# Designing a nanobody against a ParE-like toxin

The target was a ParE-like toxin from a type II ParDE toxin-antitoxin system of Algoriphagus. Its site combined a helical face with a strand and neighboring loops.

Target sequence: MNFEIKEEARRDLLIAFSYYEDASADLGEKFFKAIEVAFAFITKSPESYQVKRGSYREFRIRKFPFLIVYSIDSDSIVVYSVFNTWKNPNKKP

Starting nanobody: EVQLVESGGGLVQTGDSLRLSCAASGSIDSSDPAAWFRQAPGKQRELVARVFDDGSTQYADFAKVRFTISRDTAKQTVYLQMSSLRPEDTAVYYCAVHYDYDDYWGQGTQVTVSS

Folding the sequences together gives this model.
């Protein structure tokens, strides 16, 4: 199964990395490592995580208030965004 | 599964201090990110202060001199110490914790600062 990261998601990752590195040394690297683990889980079991709306699925990140929005298109996993759940708190319950 | 309950709000006067508490029912530790947000009437909810996975902190500009976020993991509690309160600080204050994979939010505590 192929794995694709859309441009918006790549930009999300770079912005988040810079944010965490500015907050504390090595925190950006910890964030990227958490993302790598999340991508590995998604790749291993892509249908195990479900979104309530449309065909998009969400994977929540351990230790970081982020989620990965992705879909399964035929034989590909497509990552659309990496969403900061605390950046816009009015969109949370 | 974590439940968060804020307390310590109330009606105070300009210049007063308050300490808000956020009690967690489940296990949290020093590496679980936590934050305080506030929402004034007619405004969007905004960050007040947060503590990151490594224990470092960040404050909104309006808070960085007057407010301090802290926590006591033995008591499963996150604090916001507020001093030199102003009418502009009037809002419902919410705590948040990112435990394991999930975000948890309290129901909020009202802080009202009279002039």
């Amino acid at each position: 199964m192929n794995f694709e990261i859309k441009e918006e998601a790549r930009r999300d990752l770079l912005i988040a990395f810079s944010y965490y590195e500015d907050a504390s040394a090595d925190l950006g690297e910890k964030f990227f490592k958490a993302i790598e683990v999340a991508f590995a889980f998604i790749t291993k079991s892509p249908e195990s995580y479900q979104v309530k709306r449309g065909s998009y699925r969400e994977f929540r990140i351990r230790k970081f208030p982020f989620l990965i929005v992705y879909s399964i298109d035929s034989d590909s996993i497509v990552v659309y965004s990496v969403f900061n759940t605390w950046k816009n708190p009015n969109k949370k319950p | 599964e974590v439940q968060l309950v804020e307390s310590g709000g109330g009606l105070v006067q300009t210049g007063d201090s308050l300490r808000l508490s956020c009690a967690a029912s489940g296990s949290i530790d020093s590496s679980d990110p936590a934050a305080w947000f506030r929402q004034a009437p007619g405004k969007q909810r905004e960050l007040v202060a947060r503590v990151f996975d490594d224990g470092s902190t960040q404050y909104a500009d309006f808070a960085k001199v007057r407010f301090t976020i802290s926590r006591d993991t033995a008591k499963q509690t996150v604090y916001l110490q507020m001093s030199s309160l102003r009418p502009e600080d009037t809002a419902v204050y919410y705590c948040a914790v990112h435990y394991d994979y999930d975000d948890y939010w309290g129901q909020g505590t009202q802080v009202t600062v009279s002039s």

Numbering is sequential along each chain and follows no antibody scheme. The toxin's helical face included Y19, Y20, A23 and L27, with S24 alongside. Its R60, R62 and K63 formed a basic stretch, and W86 offered a broad aromatic surface.

All structures and outcomes here were computed, and none was measured. Each variant was compared with the template, the best design up to that point. Swaps always refer to the nanobody.

## Contacts with K63, W86 and the helix

The first variant combined D to E at position 53, A to G at position 96 and D to P at position 103. D53 had grazed the toxin's L27 and K63, while A96 and D103 rested on its W86, with D103 also hydrogen bonding to T85 and W86. Predicted affinity fell. No reliable pose emerged, and although proline cannot replace aspartate's side-chain hydrogen bonds, no single swap could be blamed.

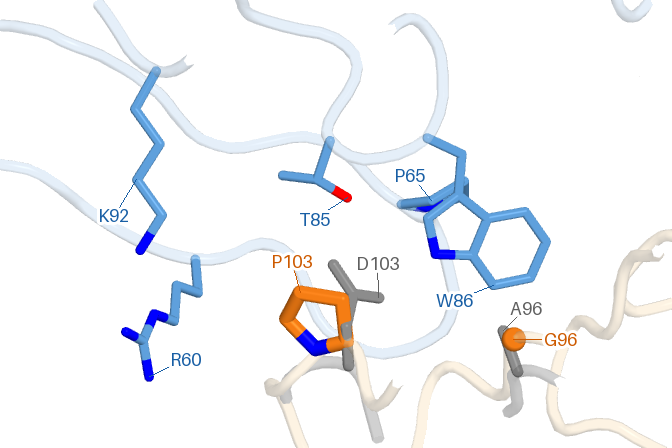
D to P at position 103 and A to G at position 96 near the toxin's T85 and W86, with old side chains gray, new ones orange and target residues blue. The close-ups each come from a single predicted structure, whose polar contacts are dashed; the text follows the consensus of the predictions, so the two can differ.

Next came P to I at position 33, where the CDR1 proline lay against the toxin's K63. This variant underperformed in silico and could not be placed with confidence. Proline restricts the backbone, so the swap may have loosened the loop in this template.

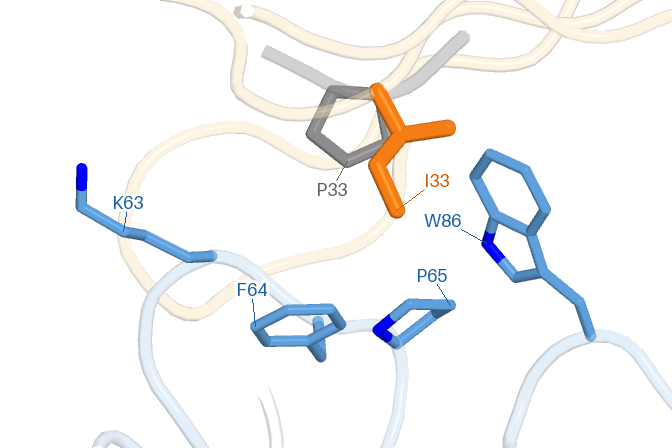
P to I at position 33, with the toxin's K63, P65 and W86.

In CDR2, F to I at position 52 replaced a ring that touched the toxin's Y19, Y20, A23 and L27. The variant was predicted to bind more weakly. Its pose was uncertain, but a branched side chain may have fitted the helix less well than a flat ring.

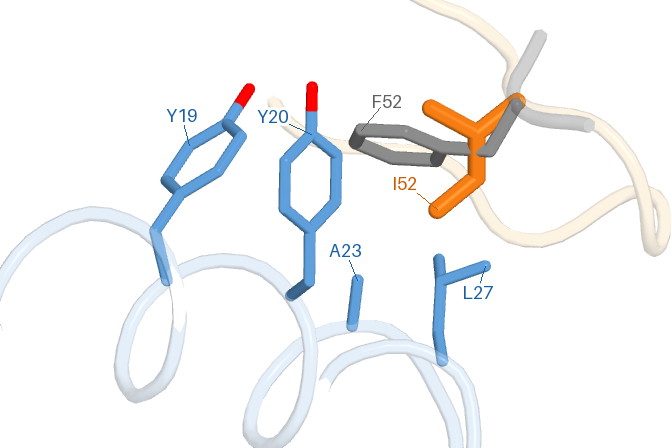
F to I at position 52, facing the toxin's Y19, Y20, A23 and L27.

D to N at position 32 altered a CDR1 residue that formed a salt bridge with the toxin's K63. Predicted affinity was lower, and the binding geometry was unresolved. Asparagine is about the size of aspartate but neutral, which suggested that the charge mattered.

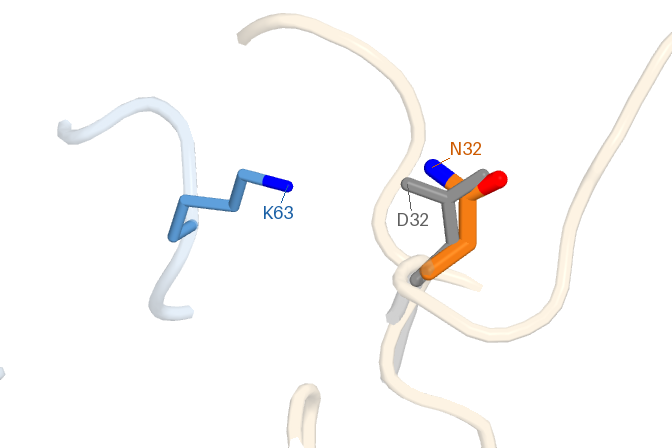
D to N at position 32, beside the toxin's K63.

P to S at position 33 put a small polar residue where proline had met the toxin's K63. The result was expected to be a weaker binder, again without a dependable pose. As with isoleucine, lost backbone rigidity was a possible cause.

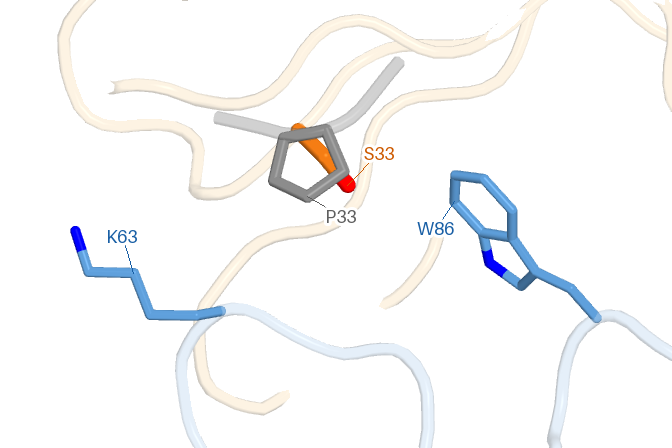
P to S at position 33, with the toxin's K63 and W86.

Another variant joined D to E at position 29, Y to F at position 101 and D to S at position 103. On the toxin, D29 had paired with K63, Y101 had lain against R60 and R62, and D103 had hydrogen bonded to T85 and W86. The combination underperformed in silico. With no trustworthy pose, contacts could not explain why.

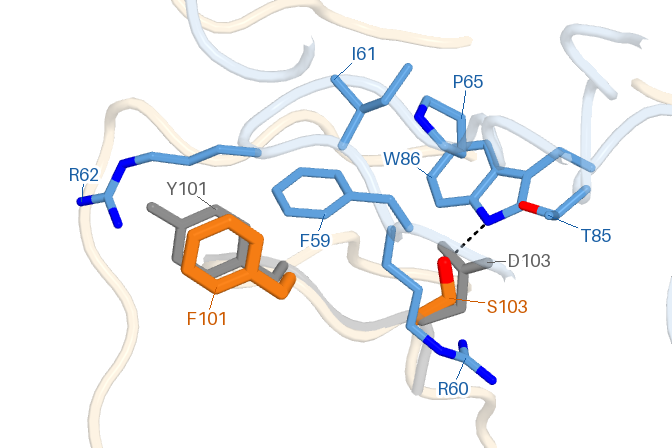
D to S at position 103 and Y to F at position 101, near the toxin's R60, R62, T85 and W86.

## CDR3 and the arginines

Y to L at position 101 exchanged the ring resting on the toxin's R60 and R62 for an aliphatic group. Predicted affinity rose, and this became the template. Leucine touched both arginines and also I61, although the nanobody's D100 lost a backbone hydrogen bond to K63. Arginine has a hydrocarbon stem beneath its charged tip, and leucine probably fitted those stems better.

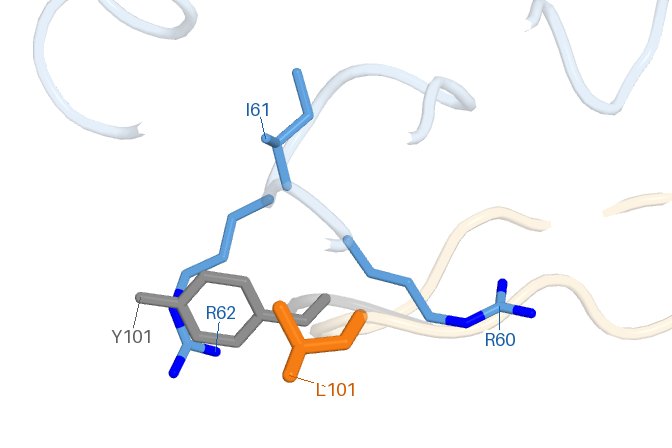
Y to L at position 101, against the toxin's R60, I61 and R62.

L to E at position 101 then placed an acid where leucine met the toxin's R60, I61 and R62. This variant was predicted to bind more weakly. Glutamate touched the arginines without forming a salt bridge and lost I61, while the nanobody's D32 lost its salt bridge to K63. Nonpolar packing seemed more useful here than opposite charge.

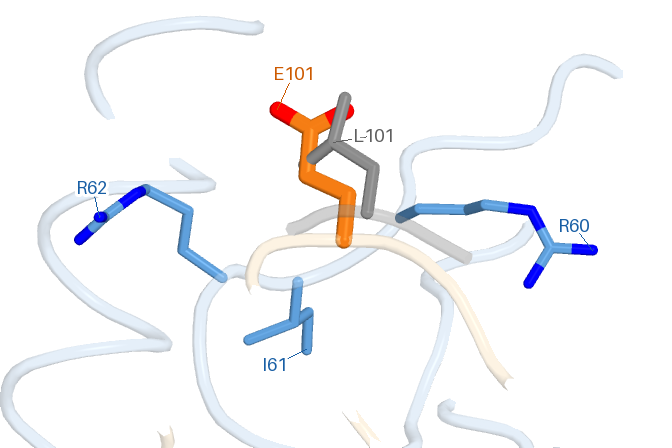
L to E at position 101, with the toxin's R60, I61 and R62.

## CDR2 and its neighbors

The next variant combined P to I at position 33, R to Q at position 50 and F to H at position 52. In the template, P33 touched the toxin's K63 and W86, R50 hydrogen bonded to Y19 and lay against Y19 and W86, and F52 covered Y19, Y20, A23 and L27. It outperformed the template in silico, and all three swaps were kept. I33 now met P65 and W86, Q50 retained the bond to Y19, and H52 kept a ring against Y20 and L27. Since isoleucine alone had lowered predicted affinity earlier, its effect apparently depended on its surroundings, but no swap could be credited individually.

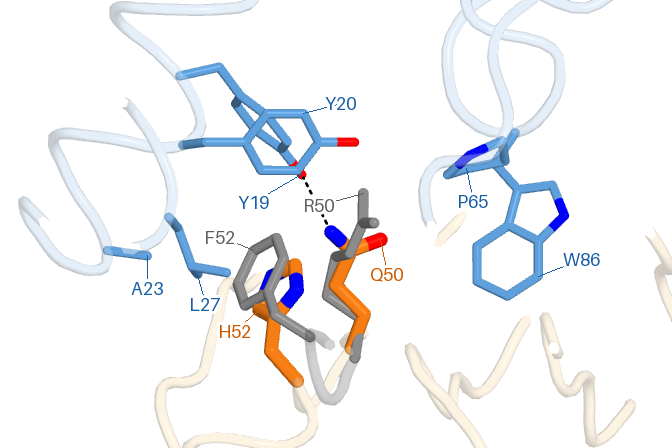
F to H at position 52 and R to Q at position 50, near the toxin's Y19, Y20, L27 and W86.

D to N at position 54 changed a residue hydrogen bonded to the toxin's S24. Predicted affinity was higher, making this the new template. Asparagine kept that bond and added contact with L27. A neutral amide plausibly sat more comfortably beside this leucine and the toxin's acidic D26.

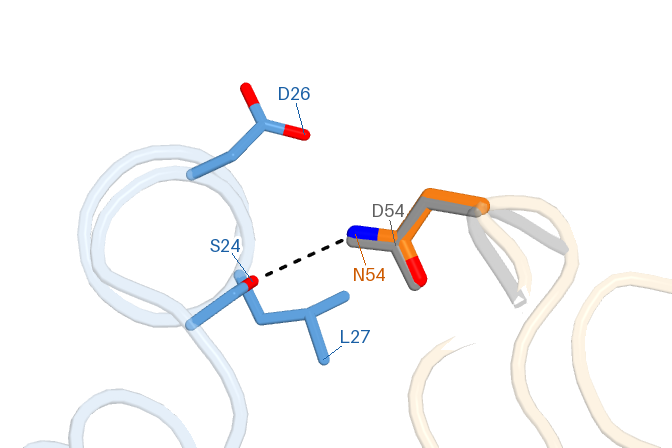
D to N at position 54, beside the toxin's S24, D26 and L27.

The same swap next door, D to N at position 53, affected a residue that only brushed the toxin's K30. Predicted affinity fell sharply. N53 hydrogen bonded to the K63 backbone, but the nanobody's D32 and I33 lost packing against K63 and P65, respectively. The new bond may have shifted the loops, or the aspartate's charge may have helped near the lysines.

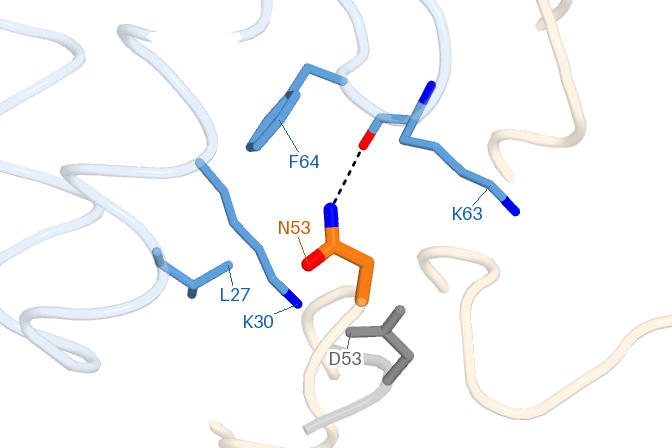
D to N at position 53, among the toxin's L27, K30, K63 and F64.

## The loops around the site

Y to K at position 99 involved a CDR3 residue with no persistent toxin contact. The variant was expected to be a much weaker binder. Lysine made no lasting contact either, yet the same D32 and I33 packing disappeared. Tyrosine may have supported the loops from within, or added positive charge may have been unfavorable near the basic stretch.

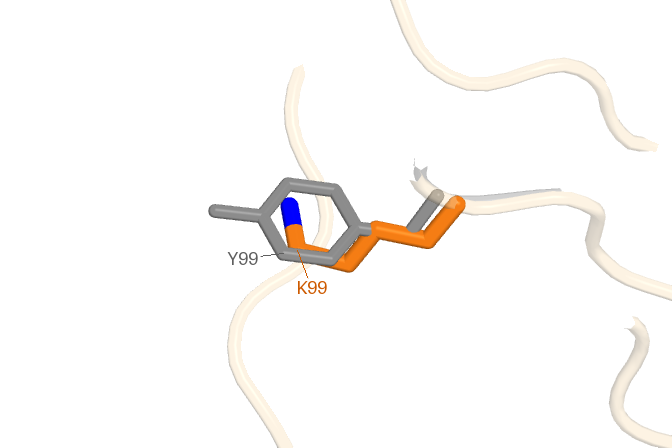
Y to K at position 99, with no toxin residue close enough to be drawn.

Q to R at position 50 and N to D at position 54 were then combined with D to Y at position 102. Q50 had hydrogen bonded to the toxin's Y19, N54 had engaged S24 and L27, and D102 had formed a salt bridge with R60. This variant underperformed by a wide margin in silico. R50 only skimmed Y19 and Y20, D54 lost L27, and Y102 touched R60 without a charge pair. Reversing the favorable swap at position 54 probably contributed, though the effects could not be separated.

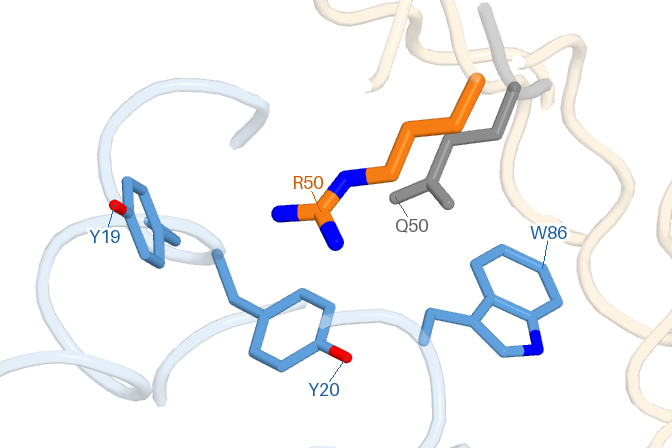
Q to R at position 50, with the toxin's Y19, Y20 and W86.

Glutamine was introduced through D to Q at position 32, H to Q at position 98 and L to Q at position 101. D32 had paired with the toxin's K63, and L101 had rested on R60 and R62. H98 had touched K63, F64, P65 and W86 and hydrogen bonded to the F64 backbone. Predicted affinity was far lower. Q32 lost steady contact, Q98 kept its packing but not its hydrogen bond, and Q101 traded packing on R60 for a further bond to its backbone. Any of these changes could have mattered.

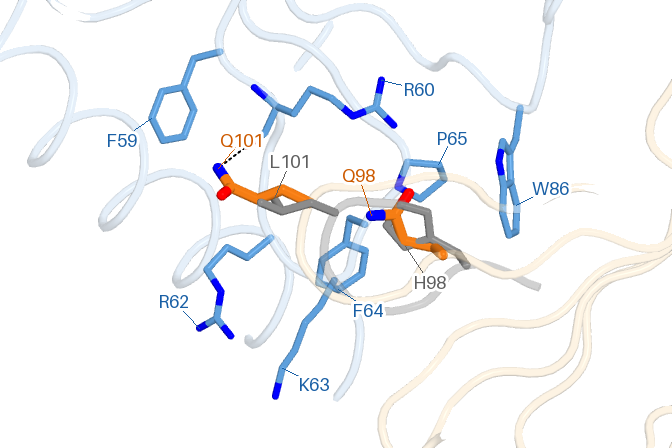
H to Q at position 98 and L to Q at position 101, near the toxin's R60, R62, F64 and W86.

A further variant carried D to E at position 32, I to V at position 33 and D to G at position 103. D32 had paired with the toxin's K63, I33 had touched P65 and W86, and D103 had leaned on and hydrogen bonded to W86. It was predicted to bind far more weakly, and no credible pose was found. Trimming side chains around W86 was one possible cause, and lengthening the acid at position 32 was another.

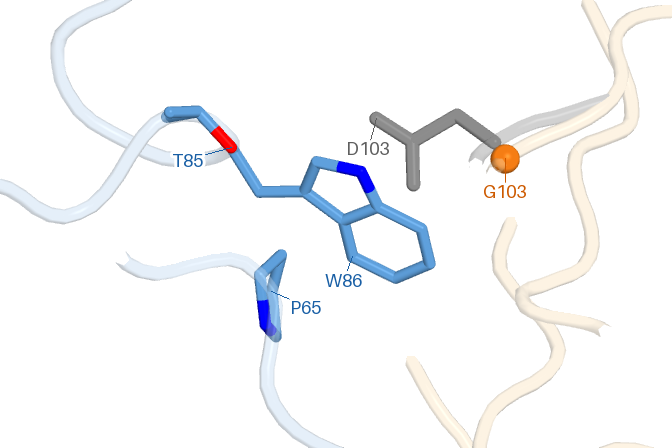
D to G at position 103, laid onto the template's pose near the toxin's P65, T85 and W86.

S to A at position 56 removed a hydroxyl from a CDR2 residue in faint contact with the toxin's A23, S24 and L27. Predicted affinity was essentially unchanged, so the template stayed. Alanine settled against A23, suggesting that either small residue suited this spot.

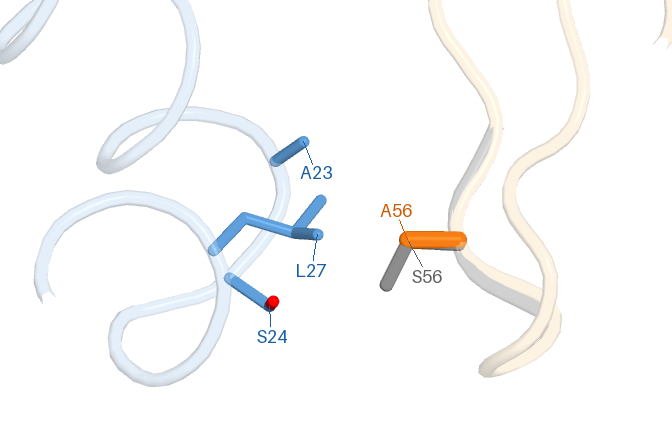
S to A at position 56, beside the toxin's A23, S24 and L27.

## The interface as a whole

The best design carried I33, Q50, H52, N54 and L101. It had a confidently modelled interface and was predicted to bind much more tightly than the starting nanobody.

Final nanobody: EVQLVESGGGLVQTGDSLRLSCAASGSIDSSDIAAWFRQAPGKQRELVAQVHDNGSTQYADFAKVRFTISRDTAKQTVYLQMSSLRPEDTAVYYCAVHYDLDDYWGQGTQVTVSS

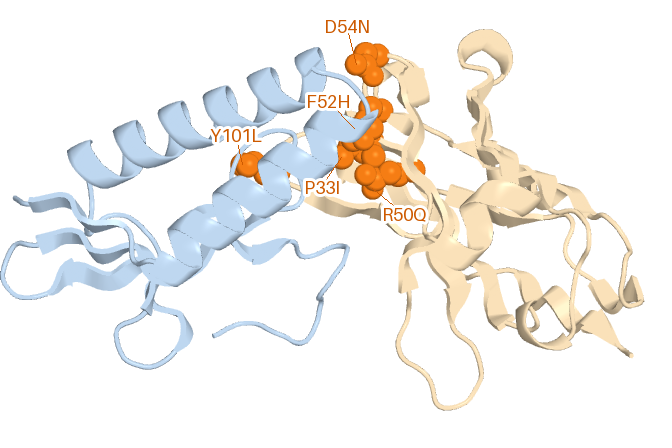
The final complex, with the toxin pale blue, the nanobody pale orange and side chains that differ from the start as orange spheres.

Along the toxin's basic stretch, the predictions favored an acidic nanobody surface, with D32, D100 and D102 pairing with K63, R62 and R60, respectively. Position 101 preferred nonpolar leucine to tyrosine or glutamate. The toxin's W86 was surrounded by I33, A35, F37, H98 and D103, with H98 also bonding to the F64 backbone.

On the helical face, the predictions favored a ring at position 52 and neutral amides at positions 50 and 54, though I33, Q50 and H52 were supported only as a set. They argued against neutralizing D32 or D53, putting lysine at position 99, or replacing P33 in isolation. Every variant that altered D103 also had lower predicted affinity, although each included other swaps.